Client: The target is VapC, a tRNA(fMet)-specific endonuclease from an unclassified Candidatus Bathyarchaeota archaeon.

Its sequence is: MRIALDTNVIVSHLKDDEFAEGTRSFLKWAKATKQSLLISEIVYSELYAGIELSADPRLEERRVQRFLAVNRIEVRLHGSLDVAKRSGRIYANYLTEVGAARERILPDFLVGAHAEIYGEVLATWNPKDFVKYLKVPVLTPTQITQRYSFKSEEP

The starting 65-residue minibinder is: SAYERFAELRLRAVARIREGRATEEDLEEFLRRLREFERELGPEYGPQFASLRRILREALARARS

Folding the sequences together gives this model.
Amino acid sequence: MRIALDTNVIVSHLKDDEFAEGTRSFLKWAKATKQSLLISEIVYSELYAGIELSADPRLEERRVQRFLAVNRIEVRLHGSLDVAKRSGRIYANYLTEVGAARERILPDFLVGAHAEIYGEVLATWNPKDFVKYLKVPVLTPTQITQRYSFKSEEP
Amino acid sequence: SAYERFAELRLRAVARIREGRATEEDLEEFLRRLREFERELGPEYGPQFASLRRILREALARARS
Repeated sequence: MRIALDTNVIVSHLKDDEFAEGTRSFLKWAKATKQSLLISEIVYSELYAGIELSADPRLEERRVQRFLAVNRIEVRLHGSLDVAKRSGRIYANYLTEVGAARERILPDFLVGAHAEIYGEVLATWNPKDFVKYLKVPVLTPTQITQRYSFKSEEP
Repeated sequence: SAYERFAELRLRAVARIREGRATEEDLEEFLRRLREFERELGPEYGPQFASLRRILREALARARS
């Protein structure tokens, strides 16, 4: 299946944080089962912000690019206005729902819209940021890895 | 969790349809289970329910034609 990744999935590996082991198990499973992993240009931009803020941007860029290549993560370009239009609609729904209490900004909804158009599921360590706005499932890497028998089973 | 079971149903249904292996009986069962999840989870996941219902109804129409 086509699995879109949120930035925090990649960053958990790069920073070796408390989610890193779950991310690495997911990536190993995805490679072994030949799943298609993809990220938005927005995620790619966020990774480059992290590269530029690192102690050694050249070394960190090589590290990030090697990680993307080894794990077969495609940077799937938006390619048309469809992601932009859909993200605006999701954002309007969010703003209508929360009004003055809004804490989210448009980049999150671009990542979500991209996942809807190019993916079948969004992988993130923060599912509650997306789960009620998107048309596709939103799961943690661990939840996806645990559900690897989706094919061939009865309804 | 109930959401995780719903997400599994969605991913299984989409995979079976994409592979051309979803029978009319399968699609009717998926729709029945979708209605059960809608009752259990409530309206919070409405966009995902509507999306899956559309996918299943379109596939069912194709299977019946």

Where does it sit?

Consultant: On a patch around the target's Val131, Pro137 and Leu139, with exposed backbone and charged residues nearby, and along the tail ending at Pro155. Every structure and outcome here is computed rather than measured.

Client: What comes of mutating the binder's Arg16 to Trp and Pro47 to Asn?

Consultant: Predicted affinity is higher, so this becomes the parent sequence. In helix 1, Arg16 hydrogen-bonds to the backbone of target Ser152 and Glu153, whereas Trp lies along Glu153, Glu154 and Pro155. Binder Asp26 also reaches Pro155. In helix 3, Asn47 trades proline's contacts with target Tyr133 and Lys135 for a hydrogen bond to the Lys132 backbone. Either mutation could supply the gain.

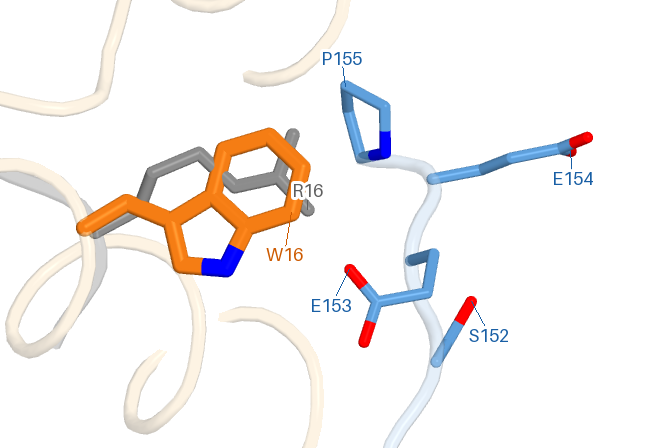
Binder Arg16 to Trp beside target Ser152 through Pro155, with the old side chain gray, the new one orange and target residues blue. Only one of the repeated predictions is pictured each time, with dashes for its possible hydrogen bonds; some don't hold up in repeat predictions, and the text doesn't count them.

Client: And Val14 to Arg?

Consultant: It underperforms in silico, so the parent sequence stays. Val14, in helix 1, only grazes target Glu120. Arg brings its positive charge near target Arg2, and that repulsion probably outweighs a new salt bridge from binder Glu4 to target Arg147.

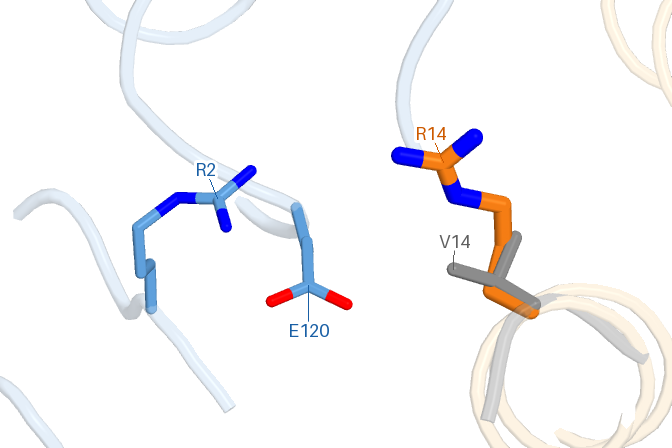
Binder Val14 to Arg, with target Arg2 and Glu120.

Client: What about Arg10 to His?

Consultant: This is expected to be a stronger binder, and His10 joins the parent sequence. Both side chains rest against target Pro137 from helix 1. A compact ring may suit proline better than a flexible, charged chain, but the contacts alone don't explain the gain.

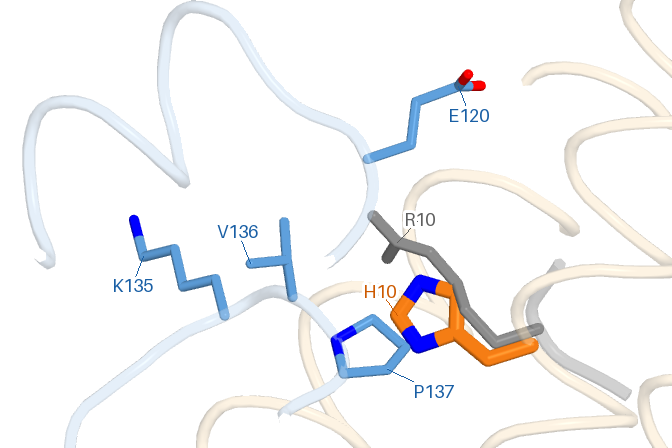
Binder Arg10 to His, with target Glu120 and Lys135 through Pro137.

Client: How does Trp16 to Leu fare?

Consultant: It is inferior by the score, so Trp stays. Leu loses the hold on target Glu153 through Pro155, and binder Arg12, Asp26 and Glu29 also lose contacts with that tail. The broad indole ring probably steadies the tail for its neighbors.

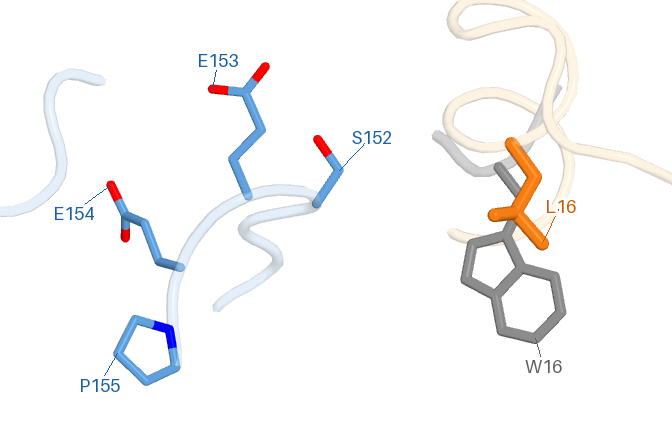
Binder Trp16 to Leu, with target Ser152 through Pro155.

Client: Suppose a round pairs Glu4 to Asp with Arg5 to Ile.

Consultant: Predicted affinity is far lower, and neither is kept. In helix 1, Glu4 hydrogen-bonds to target Gln143 and leans on Arg147, while the shorter Asp makes only a salt bridge to Arg147. Ile5 loses arginine's faint touch on that residue. The binder shifts, bringing its Phe6 onto target Val136 and Pro137 and its Val14 onto Glu120, while its Arg12 and Trp16 lose tail contacts. The mutations' effects can't be separated.

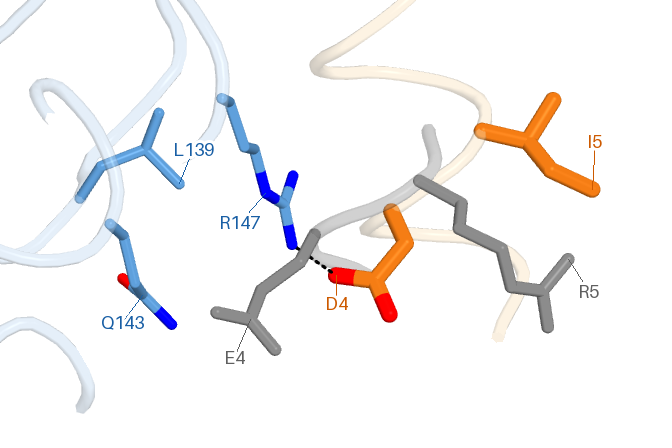
Binder Glu4 to Asp and Arg5 to Ile, with target Leu139, Gln143 and Arg147.

Client: What of His10 to Glu with Gln48 to Leu?

Consultant: That design is far less likely to bind, by the model, and is dropped. It has no reliable placement, so its contacts are unknown. In the parent sequence, His10 meets target Pro137, and Gln48 in helix 3 hydrogen-bonds to the backbone of target Val131 and Val136. Leucine's side chain cannot make those bonds, though Glu10 may also be costly.

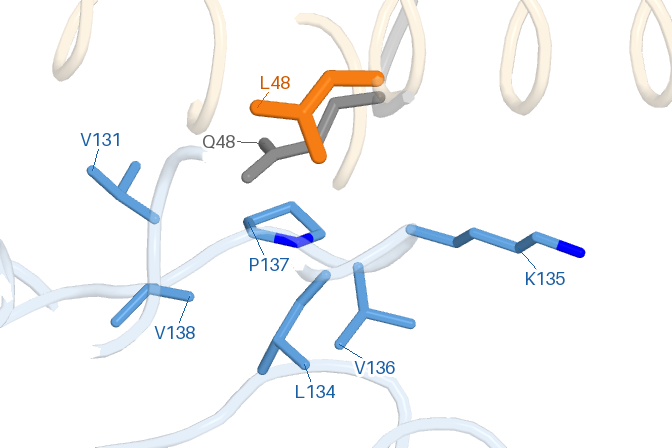
Binder Gln48 to Leu laid onto the earlier design's pose, with target Val131 and Leu134 through Val138.

Client: And Glu4 to Asp alongside Tyr45 to Ile?

Consultant: The pair underperforms badly in silico and is set aside. Asp4 again swaps the bond to target Gln143 for a salt bridge to Arg147. In the binder loop before helix 3, Tyr45 covers target Val131, but Ile makes no lasting contact. Lost reach at either position could be responsible.

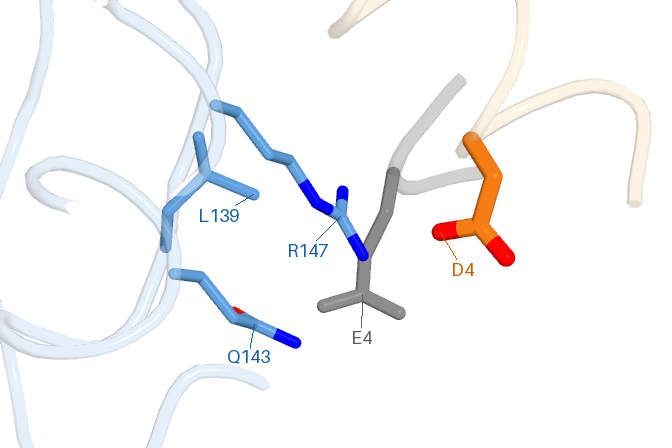
Binder Glu4 to Asp, with target Leu139, Gln143 and Arg147.

Client: How about Glu4 to His with Arg18 to Gln?

Consultant: It is expected to be a much weaker binder, so the parent sequence stands. Its position on the target is uncertain. Neutral Gln cannot reproduce the salt bridge from Arg18, in helix 1, to target Glu120, and His may not preserve Glu4's bond to target Gln143. Either loss might matter.

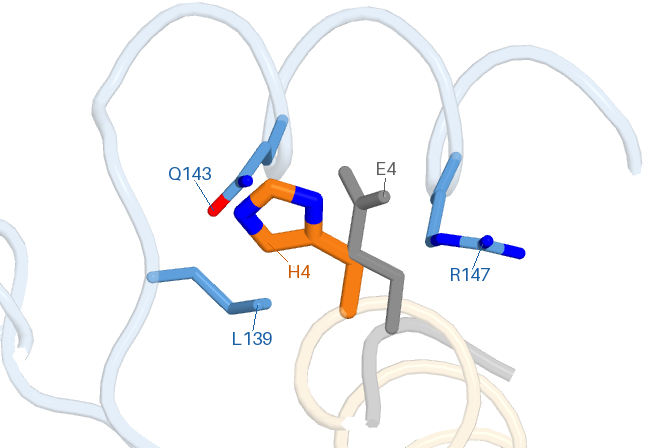
Binder Glu4 to His laid onto the earlier design's pose, with target Leu139, Gln143 and Arg147.

Client: What does Arg5 to Asp do?

Consultant: Predicted affinity is about the same, and Arg5 stays. A glancing contact with target Arg147 becomes a salt bridge, and binder Glu8 gains contact with target Tyr148, including a backbone hydrogen bond. These may add little because water competes for such polar groups.

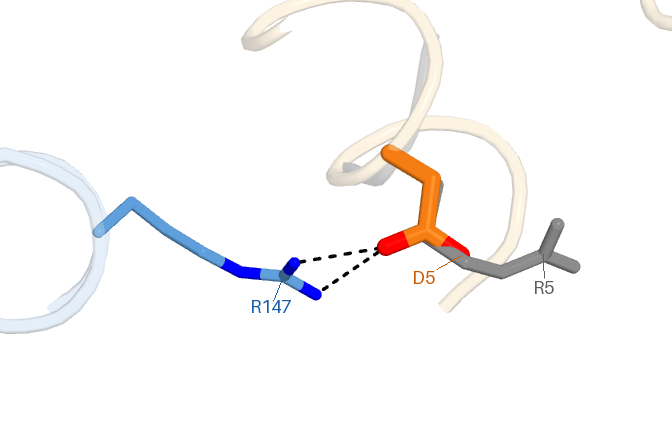
Binder Arg5 to Asp, with target Arg147.

Client: And Phe30 to Leu?

Consultant: It is less likely to bind, by the model, and isn't kept. Phe30 in helix 2 sits against target Pro155, while Leu finds no stable partner. Binder Arg12, Trp16 and Asp26 lose tail contacts too, suggesting the ring helps shape a shared seat for the tail.

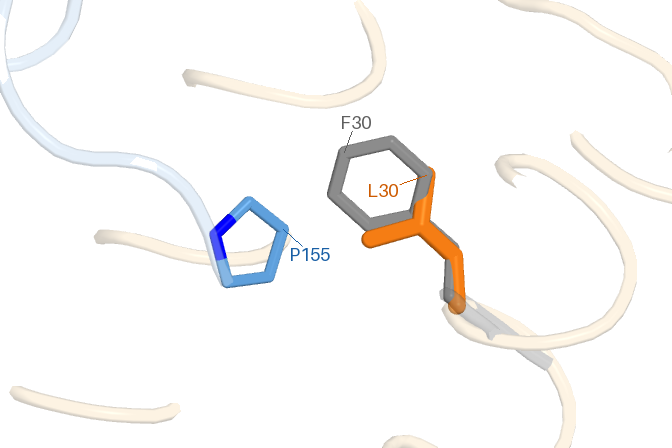
Binder Phe30 to Leu, with target Pro155.

Client: What happens with Arg12 to Glu and Ala15 to Phe?

Consultant: The result is far inferior by the score, so both are discarded. Arg12 touches target Ser152 and hydrogen-bonds to the Glu154 backbone, while Ala15 skims target Tyr148. Neither helix 1 replacement engages the target, and binder Trp16 loses the tail. Glu may repel that acidic stretch, or bulky Phe may displace it.

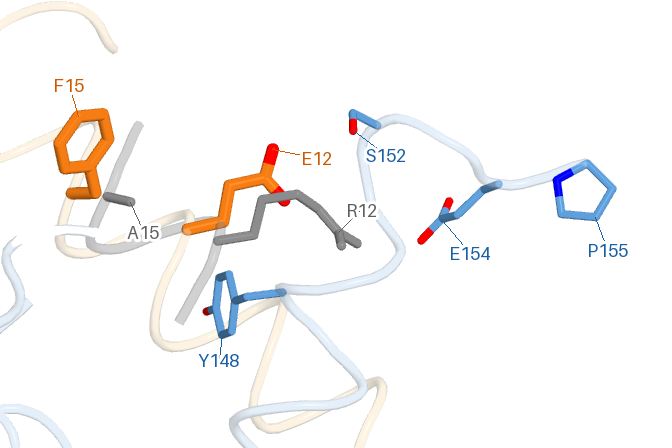
Binder Arg12 to Glu and Ala15 to Phe, with target Tyr148, Ser152, Glu154 and Pro155.

Client: How does a round with Ser1 to Pro and Tyr45 to Trp go?

Consultant: Predicted affinity is lower, and the parent sequence remains. At the binder's tip, Pro loses serine's marginal contact with target Arg147. Trp45 only brushes target Val131, where Tyr sits firmly. The larger ring may fit poorly, though this round doesn't isolate it.

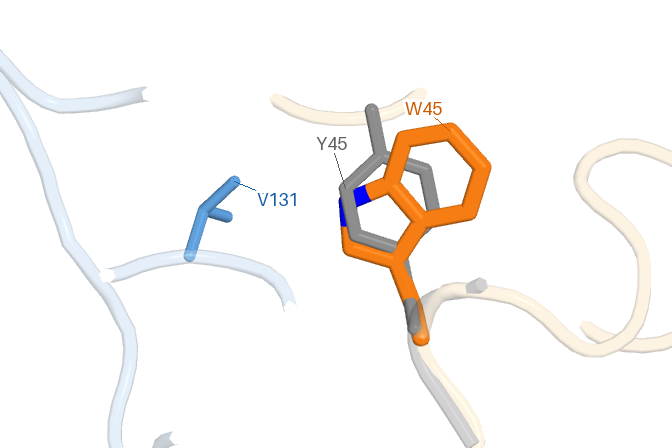
Binder Tyr45 to Trp, with target Val131.

Client: And Ala7 to Ile?

Consultant: It is expected to be a far weaker binder, so Ala stays. Both residues meet target Pro137 and Leu139 from helix 1. With Ile, binder Leu11 gains target Phe150 and binder Arg12 gains Pro155, but Asn47 and Gln48 lose their bonds to the target backbone at Tyr133 and Val136, respectively. The extra bulk probably props helix 3 away from its partners.

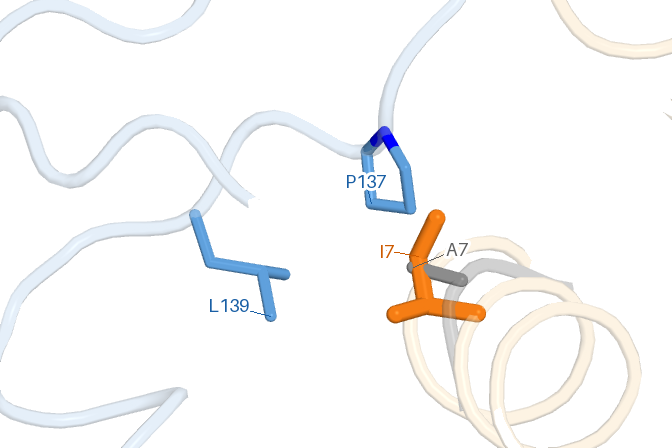
Binder Ala7 to Ile, with target Pro137 and Leu139.

Client: What about Glu44 to Phe?

Consultant: It performs about equally in silico and isn't adopted. This loop Glu hardly reaches target Lys132, whereas Phe lies against both Val131 and Lys132. The added contact brings no evident benefit, perhaps because it remains largely exposed.

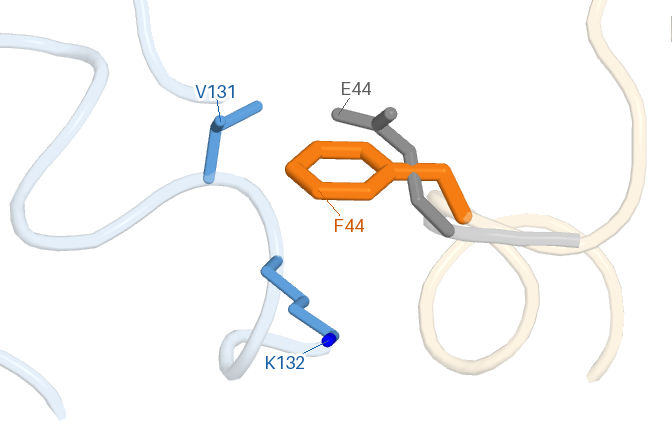
Binder Glu44 to Phe, with target Val131 and Lys132.

Client: And Glu8 to Gly?

Consultant: The two are roughly level by the score, so Glu8 stays. This helix 1 side chain only skims target Arg147, and Gly has no persistent contact, so there is apparently little to lose.

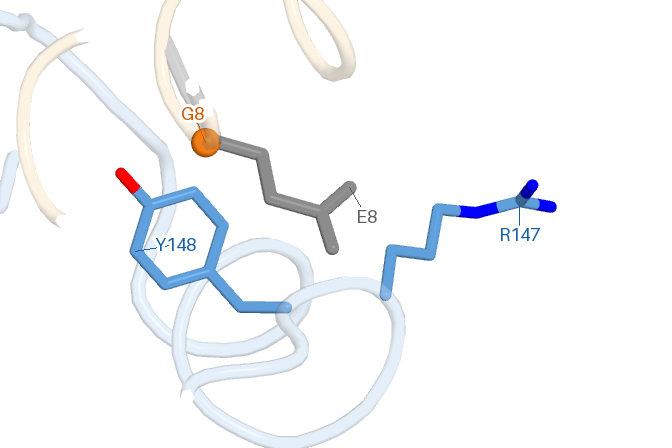
Binder Glu8 to Gly, with target Arg147 and Tyr148.

Client: What follows from Tyr3 to Leu with Phe30 to Ile?

Consultant: That variant is much less likely to bind, by the model, and is dropped. In helix 1, Tyr3 nestles against target Val131 and Leu139 and hydrogen-bonds to the Val138 backbone, all of which Leu loses. Ile30 still touches target Pro155, but binder Asp26 and Glu29 no longer do, and Gln48 loses its bond to target Val136. Losing tyrosine is a plausible cause, though Ile30 may contribute.

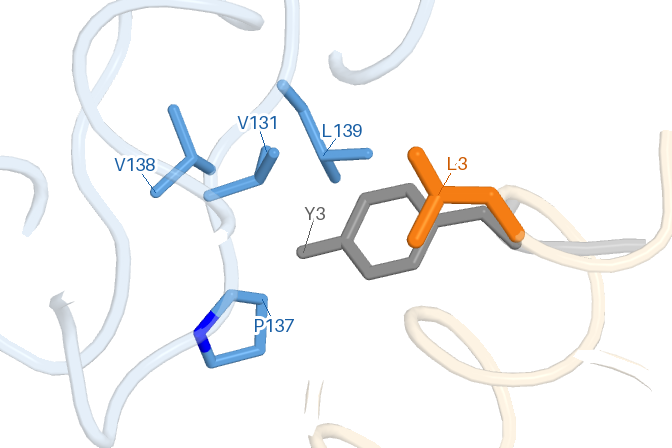
Binder Tyr3 to Leu, with target Val131 and Pro137 through Leu139.

Client: Which design is best overall?

Consultant: The one carrying Arg10 to His, Arg16 to Trp and Pro47 to Asn. Its predicted affinity is far higher than the starting design's, and its interface is modelled with confidence.

Its sequence is: SAYERFAELHLRAVAWIREGRATEEDLEEFLRRLREFERELGPEYGNQFASLRRILREALARARS

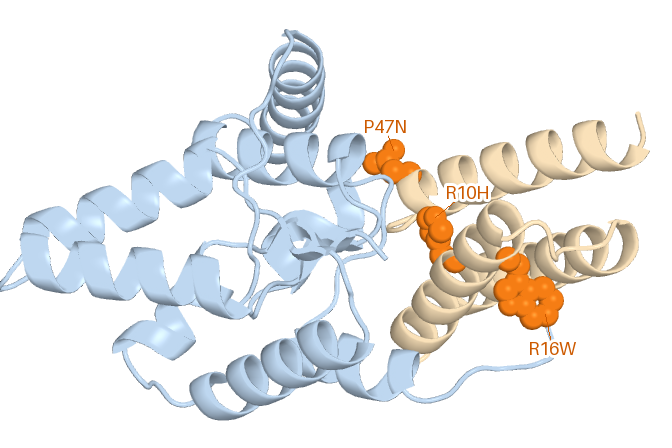
The whole final complex, with the target pale blue, the binder pale orange and side chains that differ from the start as orange spheres.

Client: So what does this target want from a binder?

Consultant: Over the target's Val131, Pro137 and Leu139, the predictions favor a small Ala7 amid the binder's Tyr3, His10, Leu11 and Tyr45. They favor polar side chains that bond to exposed target backbone, as Asn47, Gln48 and Ser51 do. For the target's tail, they favor aromatic Trp16 and Phe30, supported by Arg12, Asp26, Glu29 and Arg33. Long, charged Glu4 and Arg18 reach target Gln143 and Glu120, respectively. The evidence is clearest at binder positions 7, 10, 16 and 30, while the rest comes from paired mutations or contacts alone.

Extra contacts from binder positions 5 and 44 bring no clear predicted gain. The predictions argue against bulk at 7, positive charge at 14, and leucine in place of the rings at 16 and 30.